The target is a DUF302 domain-containing protein from Halomonas sp.

Target sequence: MSWLLEALREAVEAEGMFIVTEAGPTEAAANRGVVIPGNRVIGVFRNDYAVEILRLSVPAMVEAPIRFYVTENEDGSATPSWKTPSHVLAPYLEEGGDALAEIGHELDAVFDAIAHRAVERID

Starting nanobody, numbered sequentially along the chain: QVQLVESGGGSVQAGGSLRLSCAASGVTFSKLRIGWFRQAPGKQREFVAAIFGDAGSTYYADSVKGRFTITRDNAKNTMYLQMDSLKPEDTAVYYCNARPLGSFSPEYYYWGQGTQVTVSS

The two are predicted to dock like this:
Amino acid sequence: MSWLLEALREAVEAEGMFIVTEAGPTEAAANRGVVIPGNRVIGVFRNDYAVEILRLSVPAMVEAPIRFYVTENEDGSATPSWKTPSHVLAPYLEEGGDALAEIGHELDAVFDAIAHRAVERID
Amino acid sequence: QVQLVESGGGSVQAGGSLRLSCAASGVTFSKLRIGWFRQAPGKQREFVAAIFGDAGSTYYADSVKGRFTITRDNAKNTMYLQMDSLKPEDTAVYYCNARPLGSFSPEYYYWGQGTQVTVSS
């Protein structure tokens, strides 16, 4: 779990993005005596994307930061997953048009590069 | 010094095909959003297609989906737009455009000189 989180943090920075939020229920559950596998949500974004999205669709900003999800497997390994930014932004395309769709597909490429880099580090 | 040079424009009959090229110097395509815009007489410049970063994700305007294909050759630092099933409304000056990922201020945009595409009915 922790080595994938560290690899993901390093990959985010290497691809020129920022971790802006991080949350998960595992520690809070443990504090009240409930044990669950590792579970983290990692919000990744950048202010210049945020400002451009705001210019195109204020409601679309409810979707930011766009998030990676890291879950712990029974063998102690971890799995990253995410919704593609183009899918996340799709409900706002009637307002945001091609310009917002472009940003979604651009971010798809950035998130794919982050995930690919993070996974390659473990080899 | 960054330069983008378009080529491959011309005149064709409706239903025909053209392939546009955009050769770059002074910049490497791998960390850019690269794409095509077009401007018909008396109209605003409009988005046509883009390809993003090393992953090569693509996006097309609705008016060209299924007819146009954007590709690139990183070894030649060249982007292509294959235009099939051309219609008279595709008549425009086509511009190659590039910008760094995440850069939206116009001073970071690179534009080619444009290439004319004319589609006769």
């Amino acid at each position: 779990m922790s080595w994938l989180l560290e690899a993901l943090r390093e990959a985010v920075e290497a691809e020129g993005m920022f971790i802006v939020t991080e949350a998960g229920p595992t520690e809070a559950a443990a504090n009240r005596g409930v044990v669950i596998p590792g579970n983290r949500v990692i919000g990744v974004f950048r202010n210049d994307y945020a400002v451009e999205i705001l210019r195109l669709s204020v409601p679309a900003m409810v979707e930011a930061p766009i998030r990676f999800y890291v879950t712990e497997n029974e063998d102690g390994s971890a799995t990253p997953s995410w919704k593609t930014p183009s899918h996340v932004l799709a409900p706002y395309l009637e307002e945001g048009g091609d310009a917002l769709a472009e940003i979604g597909h651009e971010l798809d490429a950035v998130f794919d590069a982050i995930a690919h880099r993070a996974v390659e580090r473990i080899d | 010094q960054v330069q983008l040079v378009e080529s491959g424009g011309g005149s064709v009959q409706a239903g025909g095909s053209l392939r546009l090229s955009c050769a770059a110097s002074g910049v490497t395509f791998s960390k850019l959003r690269i794409g095509w815009f077009r401007q018909a007489p008396g109209k605003q410049r409009e988005f046509v297609a883009a390809i993003f970063g090393d992953a090569g994700s693509t996006y097309y305007a609705d008016s060209v989906k299924g007819r146009f294909t954007i590709t690139r050759d990183n070894a030649k630092n060249t982007m292509y737009l294959q235009m099939d099933s051309l219609k008279p409304e595709d008549t425009a000056v086509y511009y190659c455009n590039a910008r760094p990922l995440g850069s939206f201020s116009p001073e970071y945009y690179y534009w080619g000189q444009g290439t004319q595409v004319t589609v006769s009915s």

All structures and binding effects described here, however plausible, are computed predictions rather than measurements.

The first design, S57G/L101I, scores level with the starting nanobody, which remains the baseline. In CDR2, Ser57 only grazes target His105 and Ala109, so glycine has little contact to lose. In CDR3, Ile101 rests against target Glu106 as Leu101 does.

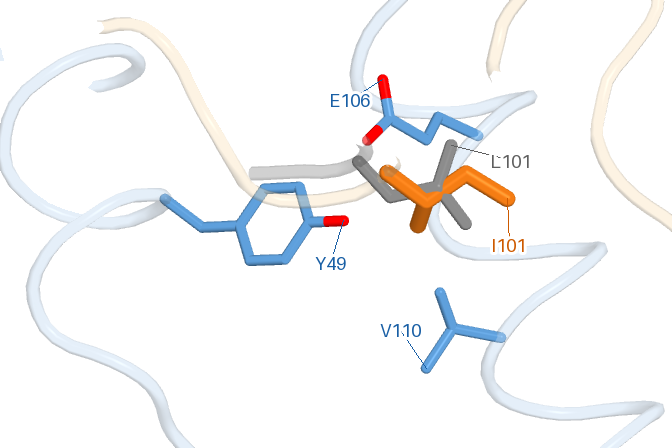
L101I near target Tyr49, Glu106 and Val110, with the old side chain gray, the new one orange and target residues blue. In every panel, a dashed line is a polar contact in that particular model; the text counts only contacts that most of the models share.

Y59L/F104L is strongly disfavored by the calculation. In the baseline, CDR2 Tyr59 hydrogen-bonds to target Asp98 and lies along the helix bearing Ala101, Glu102 and His105, while CDR3 Phe104 covers target Tyr49, Glu52 and Ile103. The mutant cannot be placed reliably, suggesting that leucine is a poor substitute for one or both rings.

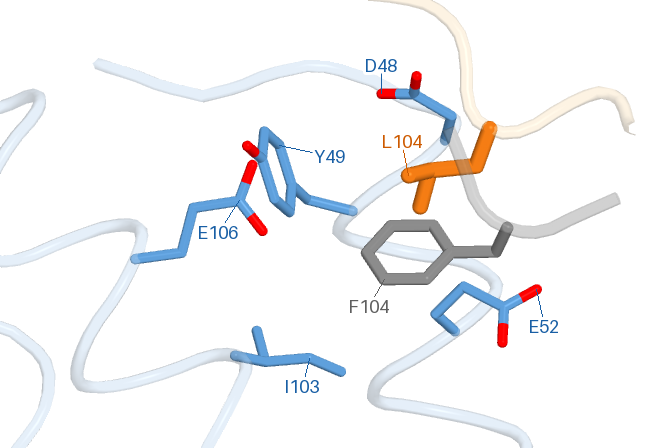
F104L among target Asp48, Tyr49, Glu52 and Ile103.

T28I/G102L is expected to enhance affinity and becomes the baseline. The backbone of CDR3 Gly102 hydrogen-bonds to target Tyr49 and Glu106. With leucine, the backbone bonds to target Arg46 and Glu106, and the side chain meets target Glu106 and Leu107. Binder Arg99 also gains a salt bridge to target Glu102, while binder Ala55 leaves target Ala109. Added nonpolar burial is a likely explanation, although an indirect effect of CDR1 Ile28, which makes no lasting target contact, cannot be excluded.

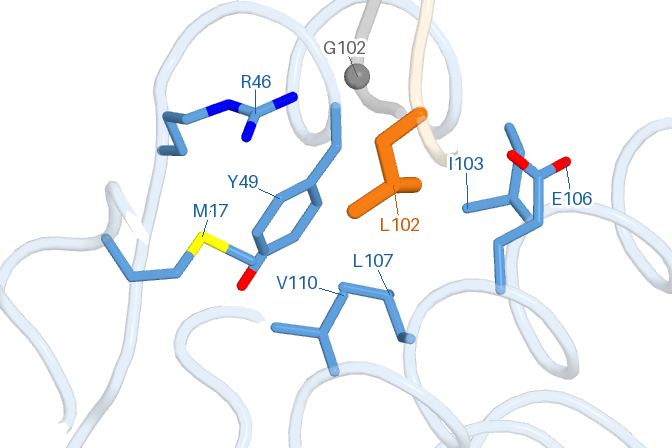
G102L near target Arg46, Tyr49, Glu106 and Leu107.

L102G/F104Y scores far below this baseline. It gives up the leucine packing and adds a hydroxyl to the ring that contacts target Asp48, Tyr49, Glu52 and Ile103, and no dependable binding mode emerges. Since the starting nanobody docks with Gly102, suspicion falls on the hydroxyl, which may be costly to bury here.

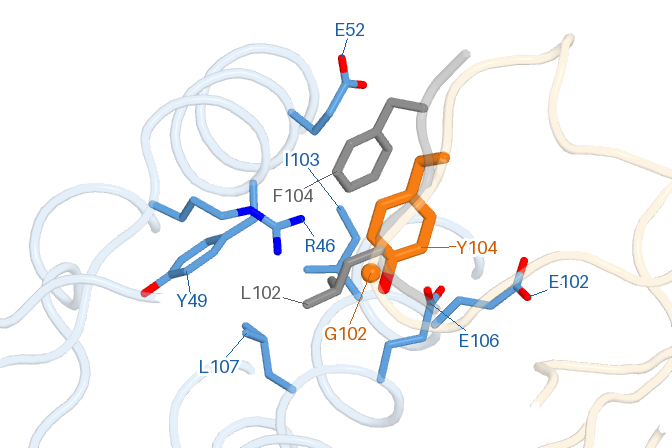
L102G/F104Y superimposed on the baseline pose, with target Arg46, Tyr49, Glu52 and Ile103.

The calculation also heavily disfavors Y59N/F104K. Both aromatic rings are removed, and the binder's placement becomes uncertain. Asparagine may be too short to reach target Asp98, and lysine, although complementary in charge to target Asp48 and Glu52, offers no flat face to target Tyr49 and Ile103.

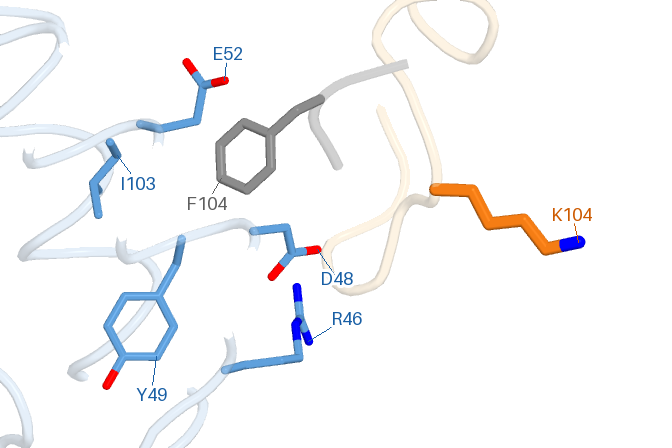
F104K superimposed on the baseline pose, with target Asp48, Tyr49, Glu52 and Ile103.

P100I/F104K is expected to reduce affinity sharply, and it yields no trustworthy complex. Lysine again replaces the well-packed binder Phe104. CDR3 Pro100 only brushes target Glu106, but proline restricts the backbone, so its loss could also loosen the loop.

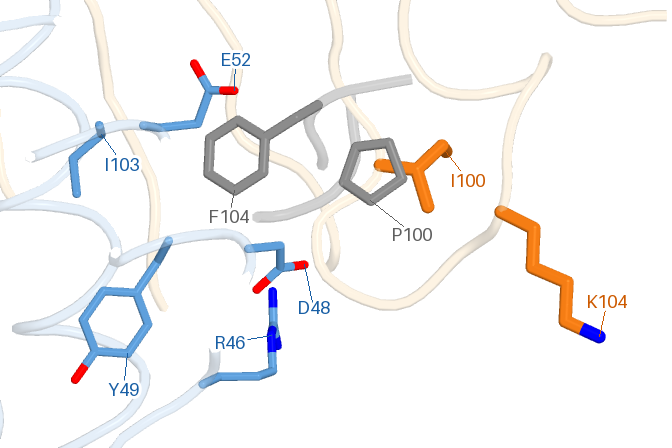
P100I/F104K overlaid on the baseline pose, near target Arg46, Tyr49 and Glu52.

S57G/T58R falls far below the baseline. Both original CDR2 residues merely skim target His105, so their contacts do not explain why the mutant lacks a well-defined pose. S57G is tolerated in the first design, which points tentatively to Arg58 or to the combination.

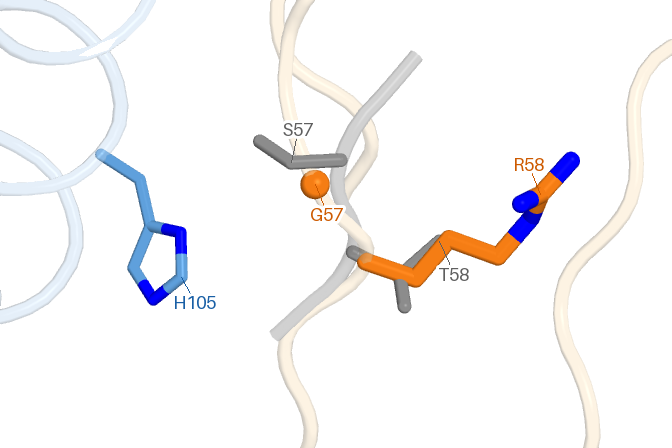
S57G/T58R overlaid on the baseline pose beside target His105.

F52Y/L102G leaves predicted affinity essentially unchanged and is not carried forward. In CDR2, Tyr52 keeps the packing of Phe52 against target Glu102, His105 and Glu106 and adds a hydrogen bond to that Glu102. Binder Gly102 loses the leucine contacts, and its backbone switches from target Arg46 back to Tyr49. A gain at one position may offset a loss at the other.

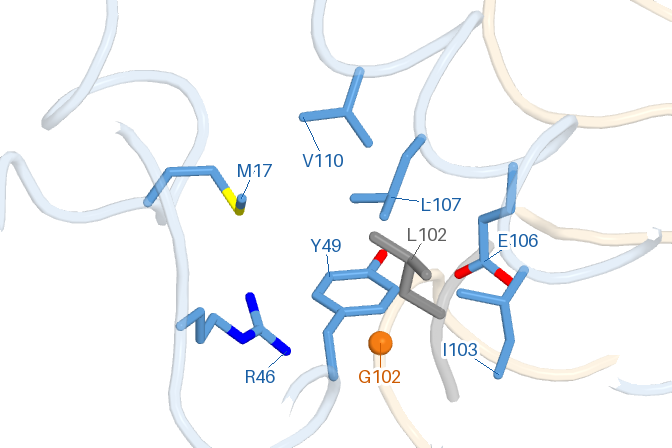
L102G near target Arg46, Tyr49, Glu106 and Leu107.

R99Q/L101F is strongly disfavored. In the baseline, CDR3 Arg99 forms salt bridges with target Glu102 and Glu106, and binder Leu101 leans on the latter. The mutant has no reliable docked position. Neutral glutamine cannot pair ionically with these carboxylates, a plausible cause, though the bulkier Phe101 may contribute.

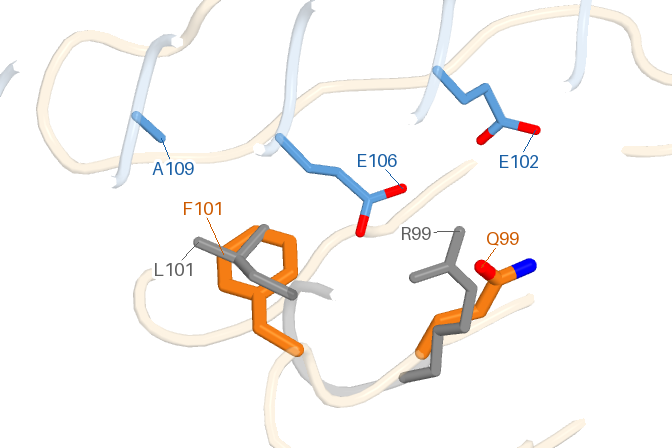
R99Q/L101F placed on the baseline pose, with target Glu102, Glu106 and Ala109.

F29L/F52Y scores above the baseline and replaces it. Binder Tyr52 again adds a hydrogen bond to target Glu102 while preserving its ring contacts, this time with binder Leu102 present. The salt bridge from binder Arg99 to that glutamate is lost. CDR1 position 29 has no persistent target contact before or after, so the hydroxyl-carboxylate bond is the more visible explanation, but the two mutations are not tested separately.

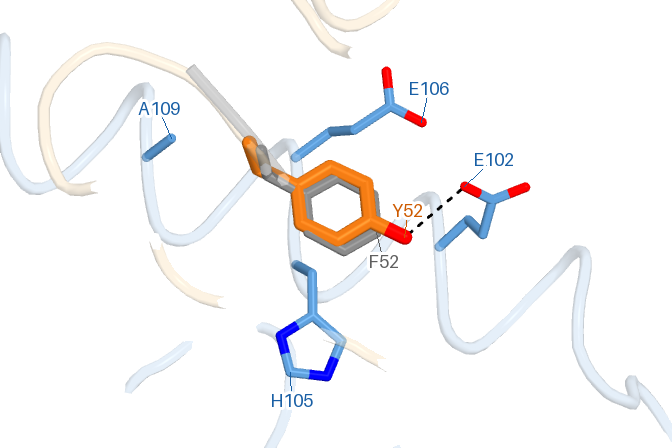
F52Y beside target Glu102, His105, Glu106 and Ala109.

The double reversion Y52F/L102G is expected to reduce affinity. The binder shifts: Phe52 moves to target Ala109 and Val110, and binder Tyr59 trades target Asp98 for Glu106. Binder Gly102 retains only a backbone bond to target Glu106. The tyrosine hydroxyl and leucine side chain may together help hold the nanobody in register along the helix.

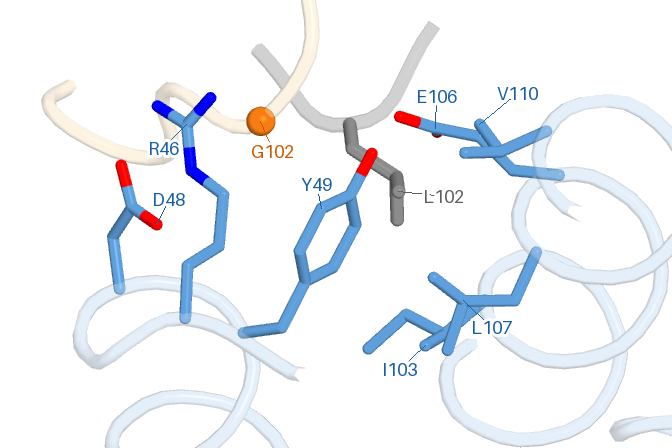
L102G with target Arg46, Tyr49, Glu106, Leu107 and Val110.

S57Y/L102H scores far below the baseline, and the pose again moves. Binder Tyr57 reaches target Ala109 and Ala113, whereas serine only grazes target His105. Binder His102 contacts target Gly16 and hydrogen-bonds to target Arg46, abandoning the leucine's site on target Tyr49, Glu106 and Leu107. Binder Tyr52 also loses target Glu102. The new contacts apparently fail to compensate for those displaced.

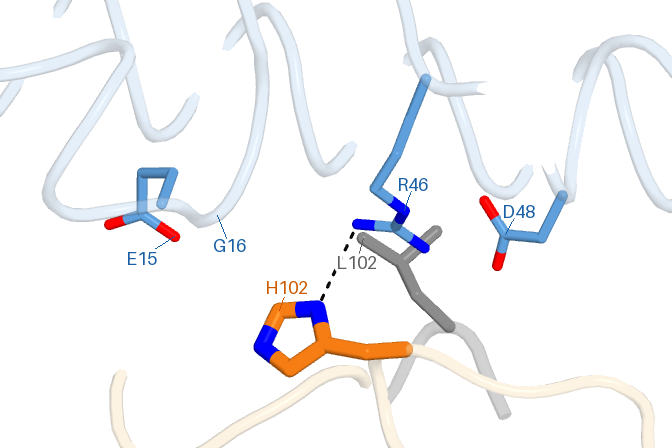
L102H near target Glu15, Gly16, Arg46 and Asp48, with the baseline binder overlaid on the new pose.

A large reduction in affinity is predicted for Y59G/P100N, which cannot be docked with confidence. Glycine removes the side chain that bonds to target Asp98 and covers target Ala101 and His105. Asparagine replaces a proline with little direct contact but a possible role in shaping CDR3. Either change could be responsible.

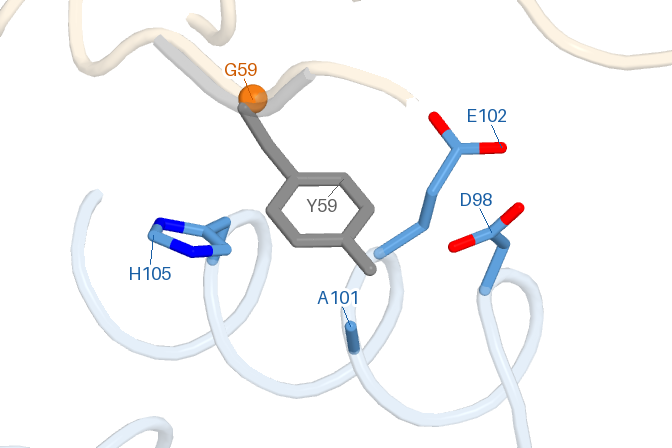
Y59G superimposed on the baseline pose, with target Asp98, Ala101, Glu102 and His105.

R99K/Y109Q is favored by the calculation and becomes the baseline. Binder Lys99 preserves the arginine's salt bridge to target Glu106, and CDR3 position 109 makes no stable target contact as either residue. Nearby, binder Leu101 gains contact with target Ala109, and binder Leu102 with target Val110. The loop may settle more closely against the helix, though which mutation allows this is unresolved.

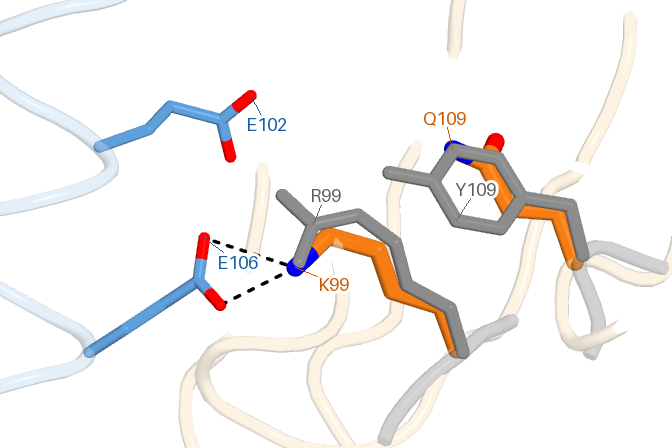
R99K/Y109Q with target Glu102 and Glu106.

Y59W/L102D scores far below the baseline and gives no convincing pose. Tryptophan is larger than binder Tyr59 and lacks its hydroxyl, the likely partner of target Asp98. Aspartate would put a negative charge beside target Glu106, where leucine also contacts target Tyr49, Leu107 and Val110. Crowding, repulsion and lost nonpolar packing could all contribute.

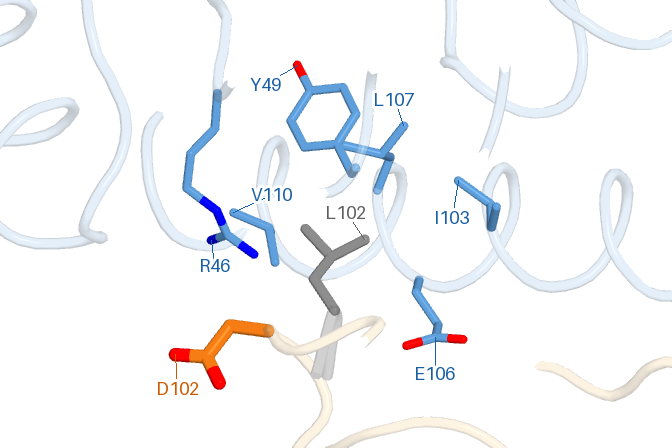
L102D placed on the baseline pose, near target Arg46, Tyr49, Glu106, Leu107 and Val110.

The best design overall carries T28I/F29L/F52Y/R99K/G102L/Y109Q, scores far above the starting nanobody and has a confidently modelled interface.

Final sequence: QVQLVESGGGSVQAGGSLRLSCAASGVILSKLRIGWFRQAPGKQREFVAAIYGDAGSTYYADSVKGRFTITRDNAKNTMYLQMDSLKPEDTAVYYCNAKPLLSFSPEYQYWGQGTQVTVSS

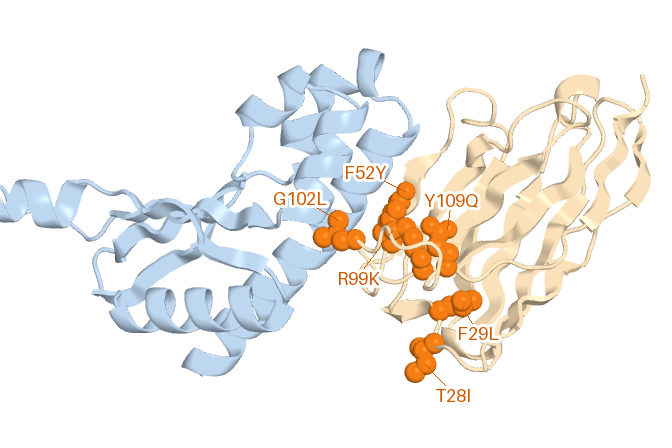
The final complex, with the target pale blue, the binder pale orange and side chains that differ from the start as orange spheres.

The predictions favor a binder that meets the acidic target helix from Asp98 to Val110 with positive charges and tyrosines. CDR1 Arg33 pairs with target Glu102, and a basic residue at binder position 99 pairs with target Glu106. Binder Tyr52 and Tyr59 combine ring packing with hydrogen bonds to target Glu102 and Asp98, respectively, and framework Phe47 lies against the same two residues. CDR3 supplies the nonpolar side chains: Leu101 over target Ala109 and Val110, Leu102 against target Tyr49, Leu107 and Val110, and Phe104 on target Tyr49 and Ile103.

The calculation disfavors every design that replaces binder Tyr59 or Phe104, even with another aromatic, as well as those that neutralize binder position 99, remove Pro100, introduce Arg58, or put histidine or aspartate at 102. Because the mutations come in pairs, these cautions about individual positions remain inferences.